Substitutions in a nanobody directed at a bacterial DUF5678 protein

The target is a bacterial protein containing a DUF5678 domain, and the sequence used may cover only one domain of it. The binding site combines a helical face, a strand edge and the loop between them.

Target sequence: MKAIDMTPIIKKYPGYFVALSYDRKEVLGKGHTPEEALEEANKKGYKDPILTKIPNENRSYLLCSRLNSHT

Starting nanobody, 122 residues: QVQLQESGGGLVQAGGSLRLSCAASGNTSSIYYMGWYRQAPGKERELVAGIRRNGNTKYADSVKGRFTISRDNAKNTVYLQMNSLKPEDTAVYYCAVLQLLPPLPGTYYAYWGQGTQVTVSS

A model of the two together, with the target as the first chain:
């Protein structure tokens, strides 16, 4: 399974919730709550994004580890 | 894996009332947020009302005082009581839920219903 480099997203959206495409390659929306990020993605026609909180910049590697976990 | 079924829409005269329901089924564990959204022809889909698991609510300014959102956590069902309906409330109303996706804290998946038509005649 291919790891996704989250560094550009972490630099651009620290502290936000972001709405991601299923392949996690696109940010479809952002907000201070997960429902705000959903609303932005929905306005662009994306109904089923993955919504996740982006940490502050000084903790960027923790988010990459969490998003690369397999379940 | 969450399926949503809206009900309660229909045709009503201005000043009337409707109650929408949205029942979640399937894997309904850890539903954080349930909300109602609407889309009128030629307009963007907009928030009407949302409610979090802890009971916190949010309303669009255009519906405050007329609409009430509530949820039954045991049934995973959200309700929208719509009173004093106006023709501008005419839209397709959609239910949405956000489900927390363990093990990643702060990660949610969105599910949408297929929508129910509300038509308010003058």

Numbering runs sequentially along each chain, without an antibody numbering scheme. All structures and outcomes here are computed by a predictive model rather than measured in an assay.

In the starting complex, the nanobody's CDR1 and CDR2 loops meet the target helix around P34 and E35. CDR3 runs along target strand residues I50 to K53, and framework W112 rests on the target's L38, N42 and K47. Each candidate is built from, and compared with, the current lead, initially the starting design. Substitutions always refer to the nanobody.

1. The first candidate combines Y33→H in CDR1, where tyrosine packs against target E35, with P105→T in CDR3, where proline has no stable target contact. The pair is predicted to be harmful and is dropped. The model cannot place this nanobody with confidence. A smaller, more polar ring may cover E35 less well, or losing proline may loosen CDR3, but the two effects cannot be separated.

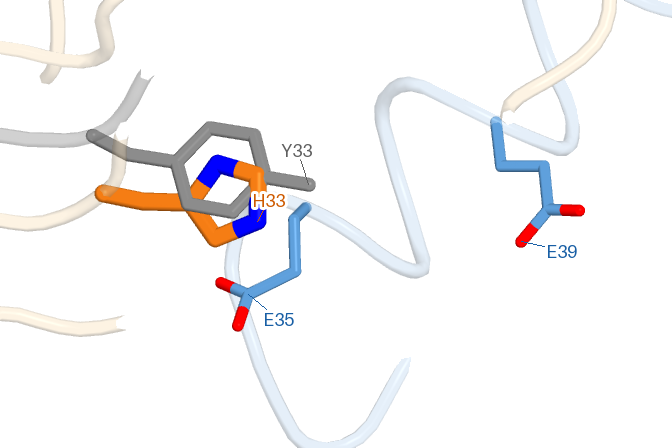
Y33→H beside target E35 and E39, with the old side chain in gray, the new one in orange and target residues in blue. Only one of the repeated predictions is pictured each time, with dashes for its possible hydrogen bonds; the description keeps to bonds found in a majority of the models.

2. L98→M replaces a CDR3 leucine that lies against target P34, E35, L38 and L51. The substitution is predicted to be harmless but offers no gain, so leucine stays. Methionine touches the same residues, which suggests that this mostly nonpolar patch accepts another flexible hydrophobic side chain of similar size.

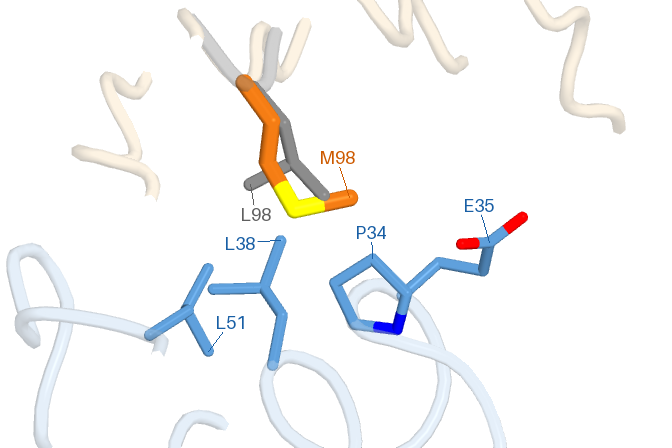
L98→M with target P34, E35, L38 and L51.

3. Y33→K puts a positive charge in place of the CDR1 ring that rests on target E35. It is predicted to be very harmful and is rejected. No reliable binding geometry emerges. Although lysine could in principle pair with glutamate, a thin, flexible chain probably cannot replace the broad packing surface of the ring.

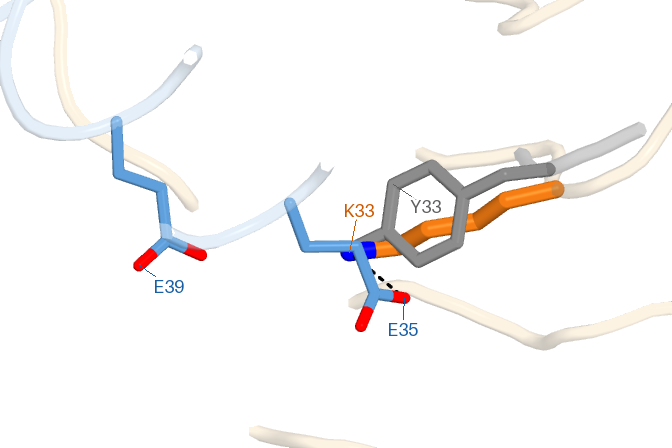
Y33→K near target E35 and E39.

4. This candidate carries Y32→S in CDR1 and L98→Y, G106→D and T107→S in CDR3. In the current lead, Y32 touches target P34, and L98 covers the patch from P34 to L51. G106 makes a backbone hydrogen bond with target K53, while T107 packs on and hydrogen-bonds to target T52. The predicted effect is strongly harmful, and the set is discarded. The complex has no dependable arrangement. Helix and strand contacts are altered together, so no single substitution can be blamed.

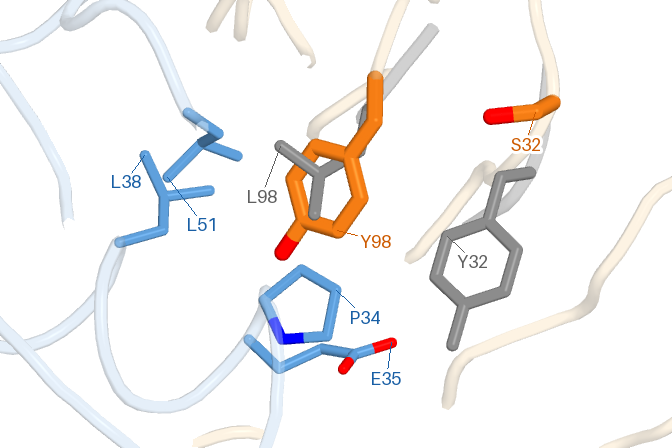
L98→Y and Y32→S with target P34, E35, L38 and L51.

5. Y108→P changes a CDR3 tyrosine that packs against target F17, P34 and L51 and shares a backbone hydrogen bond with L51. Proline here is predicted to be harmful, and tyrosine is retained. The model no longer settles on a binding mode. Proline lacks both the large ring and a backbone NH, so it plausibly disrupts hydrophobic packing and strand pairing at once.

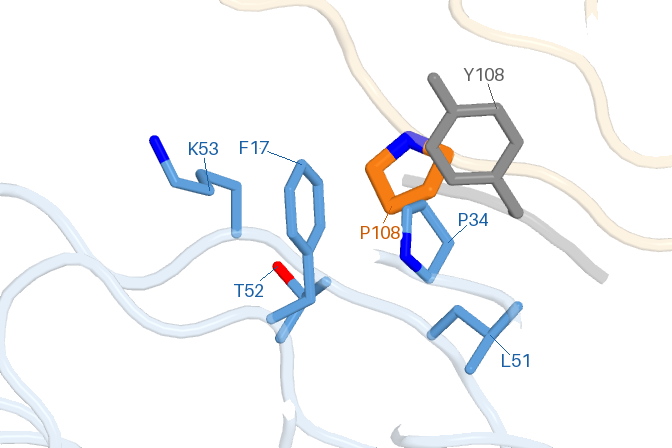
Y108→P with target F17, P34, L51, T52 and K53.

6. A110→P acts near the end of CDR3, where alanine touches target L38. This substitution is predicted to be helpful, and the candidate becomes the current lead. Proline keeps the L38 contact and also reaches target loop residues D48 and P49. Elsewhere, nanobody K58 gains a salt bridge to target E39. The compact ring probably fills the space between helix and loop better, and may also stiffen CDR3.

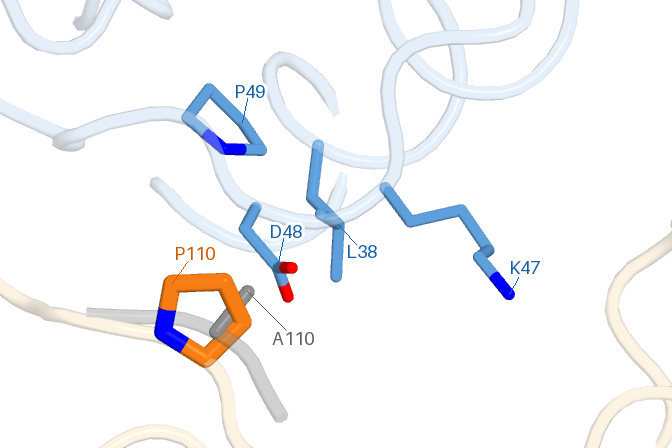
A110→P with target L38, K47, D48 and P49.

7. L101→D and L104→E make two CDR3 leucines acidic, neither having a stable target contact in the current lead. Together they are predicted to be harmless, without improvement, and the lead is unchanged. E104 forms a salt bridge with target R24, while D101 finds no lasting partner. Nanobody Y109 gains packing on target I50, and nanobody L47 loses its contact with target E39. These gains and losses may offset each other.

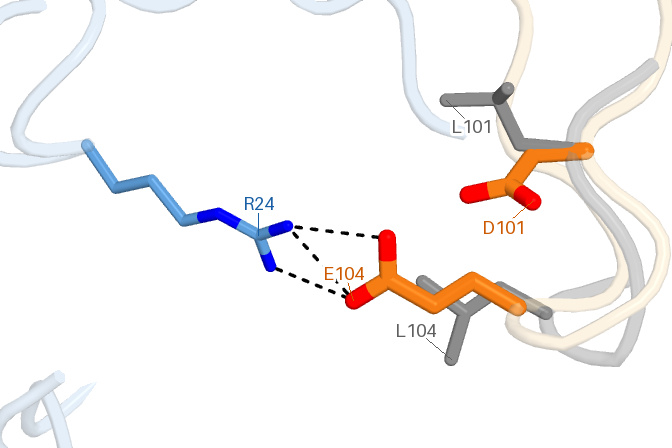
L104→E and L101→D with target R24.

8. Four tyrosines change together: Y32→H and Y33→L in CDR1, and Y108→R and Y109→L in CDR3. Y32 now packs on target P34 and hydrogen-bonds to E35, which Y33 also touches. Y108 sits on target F17, P34 and L51, whereas Y109 only grazes D48, P49 and I50. The combination is predicted to be severely harmful and is not kept. Its placement on the target is uncertain. Lost aromatic surface and a charge in the nonpolar site of Y108 are plausible causes, though neither is isolated.

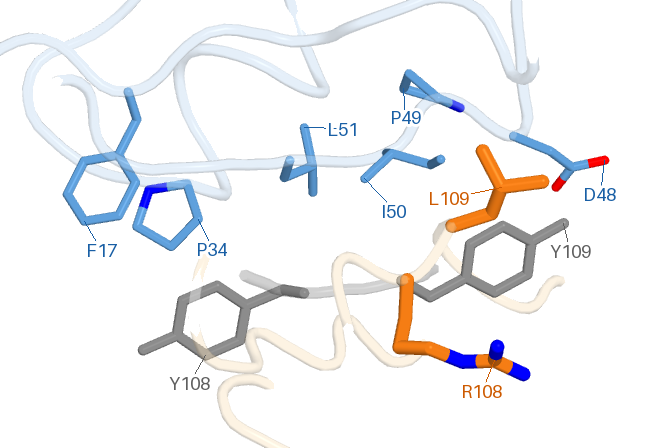
Y108→R and Y109→L, laid onto the earlier design's pose, with target F17, P34, D48, P49, I50 and L51.

9. L101→D is tested alone, at a CDR3 position with no persistent target contact. The prediction is that it is harmless, leaving the current lead in place. Aspartate makes no stable contact either, consistent with an exposed position where side-chain chemistry matters little in this design.

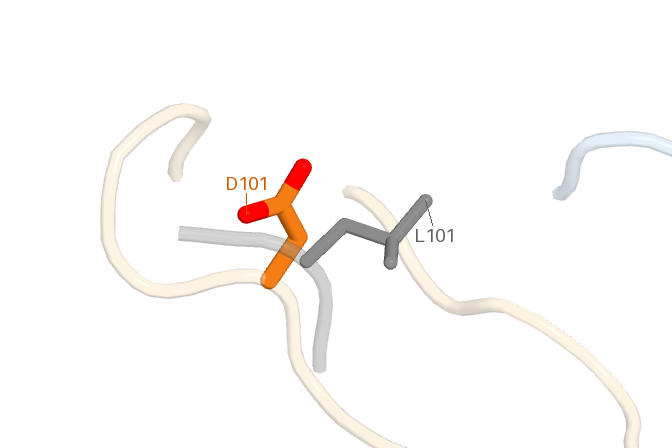
L101→D, with no target residue close enough to be drawn.

10. L98→V and T107→M alter two CDR3 contacts. L98 lies against target P34, E35 and L51, and T107 packs on and hydrogen-bonds to target T52. The pair is predicted to be very harmful and is set aside. The model finds no convincing complex. Valine has a shorter reach than leucine, and methionine lacks threonine's hydroxyl, so either could be responsible.

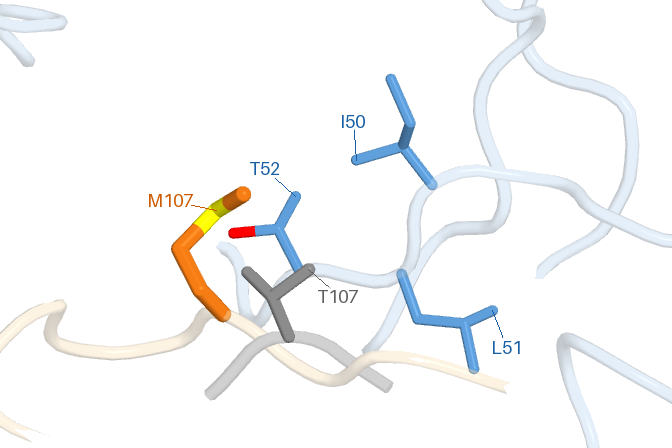
T107→M with target I50, L51 and T52.

11. This candidate combines M34→T in CDR1, R52→Y in CDR2, and L101→D and P103→D in CDR3. Of the original residues, only R52 has a stable target contact, a salt bridge with E35. The set is predicted to be helpful, and all four substitutions enter the current lead. Y52 both hydrogen-bonds to and packs against E35. D101 brushes target H70, while T34 and D103 have no steady partners. Nanobody K58 switches its salt bridge from target E39 to E35, Y109 gains packing on target I50, and nanobody L47 loses contact with E39. Fuller enclosure of E35 may explain the gain, but R52→Y is not tested alone.

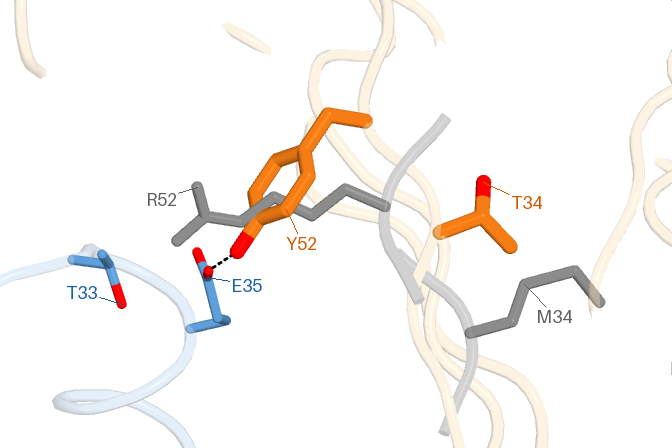
R52→Y and M34→T with target T33 and E35.

12. S30→G and Y33→F both lie in CDR1, where S30 has no stable target contact and Y33 packs against target E35. The pair is predicted to be helpful and is carried forward as the current lead. F33 preserves the E35 contact, so the tyrosine hydroxyl appears dispensable. G30 remains without a partner, and nanobody Y37 loses its hydrogen bond and packing with target E39. The contacts do not explain the improvement, and neither substitution can take sole credit.

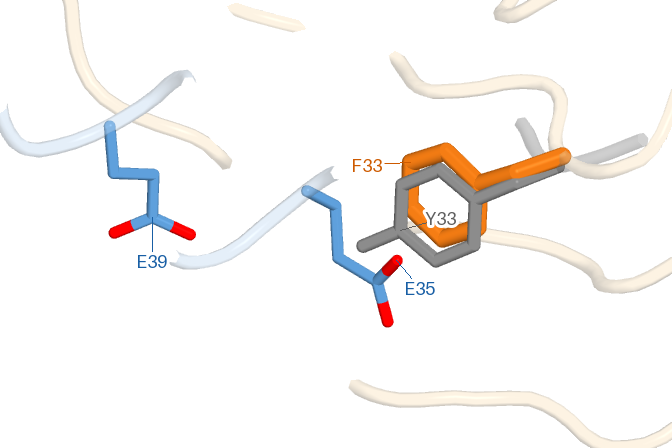
Y33→F beside target E35 and E39.

13. F33→G removes the CDR1 side chain that rests on target E35. A strongly harmful effect is predicted, so phenylalanine stays. Glycine makes no lasting target contact, and nanobody L104 also loses its packing against target R66. Taken with the lysine result, this suggests that position 33 needs the surface of a large ring, although added backbone flexibility may contribute.

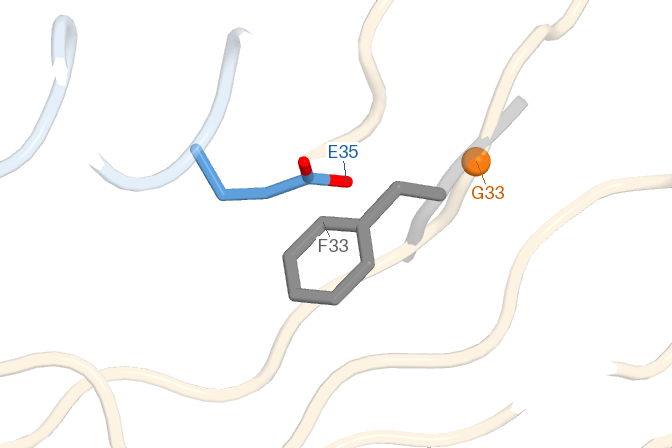
F33→G near target E35.

14. Y52→R in CDR2 is combined with D101→E, T107→D and P110→Q in CDR3. In the current lead, Y52 engages target E35, D101 packs on H70, T107 hydrogen-bonds to T52, and P110 contacts L38, D48 and P49. The candidate is predicted to be very harmful and is rejected. No trustworthy binding geometry is obtained. Arginine at 52 is accommodated in earlier leads, so the changes at 107 and 110 are the likelier causes, but this remains an inference.

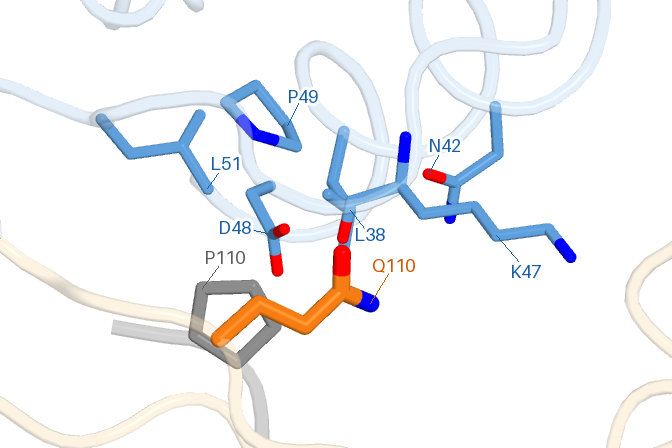
P110→Q with target L38, N42, K47, D48, P49 and L51.

15. L104→E replaces a CDR3 leucine that now packs against target R66. The substitution is predicted to be harmless, with no advantage, and is not adopted. Glutamate gives up that contact and again forms a salt bridge with target R24. The exchange appears roughly even, perhaps because an exposed ion pair gains little over interactions with water.

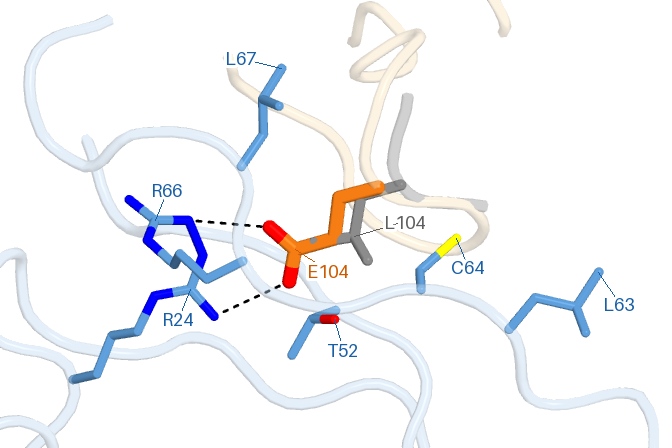
L104→E with target R24, T52, L63, C64, R66 and L67.

16. P110→Y introduces an aromatic side chain where CDR3 proline meets target L38, D48 and P49. It is predicted to be severely harmful, and proline is kept. The model cannot position the nanobody reliably. Since both alanine and proline are accommodated, tyrosine is probably too bulky for this space.

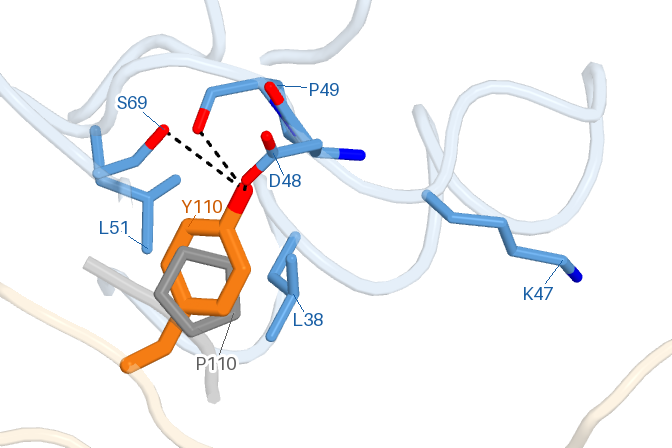
P110→Y with target L38, K47, D48, P49, L51 and S69.

The best design overall is candidate 12, which carries S30→G, Y33→F, M34→T, R52→Y, L101→D, P103→D and A110→P. It is predicted to be far better than the starting nanobody, with a confidently modelled interface.

Final sequence: QVQLQESGGGLVQAGGSLRLSCAASGNTSGIYFTGWYRQAPGKERELVAGIYRNGNTKYADSVKGRFTISRDNAKNTVYLQMNSLKPEDTAVYYCAVLQLDPDLPGTYYPYWGQGTQVTVSS

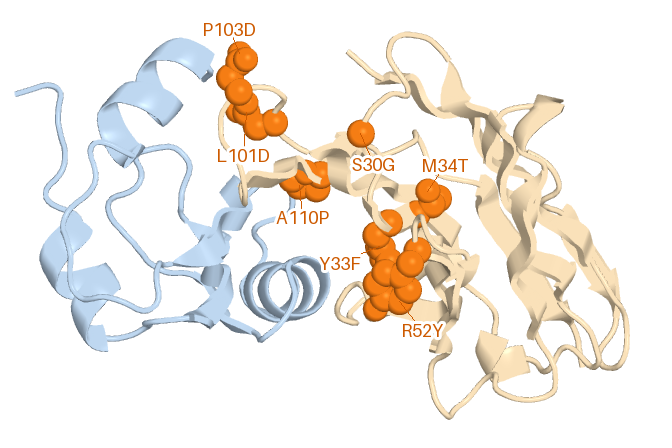
The final complex, with the target in pale blue, the nanobody in pale orange and side chains that differ from the start as orange spheres.

The predictions favor a binder that surrounds target P34 and E35 with aromatic side chains. Position 33 suits phenylalanine or tyrosine, and in the best design Y32 and Y52 add both packing and hydrogen bonds to E35. Position 98 accepts a medium-sized hydrophobic residue, leucine or methionine. Along the target strand, every lead retains the backbone hydrogen bonds of G106 and Y108, the contact of T107 with T52, and the Y108 ring on F17, P34 and L51. Position 110 favors a compact residue, preferably proline, next to W112, whose contacts with target L38, N42 and K47 persist but are not tested by substitution. Positions 101 and 104 tolerate acidic residues without a clear benefit of their own. The substitutions to avoid are lysine or glycine at 33, proline at 108 and bulky tyrosine at 110. Replacing T107 also warrants caution, although that evidence comes only from combined substitutions.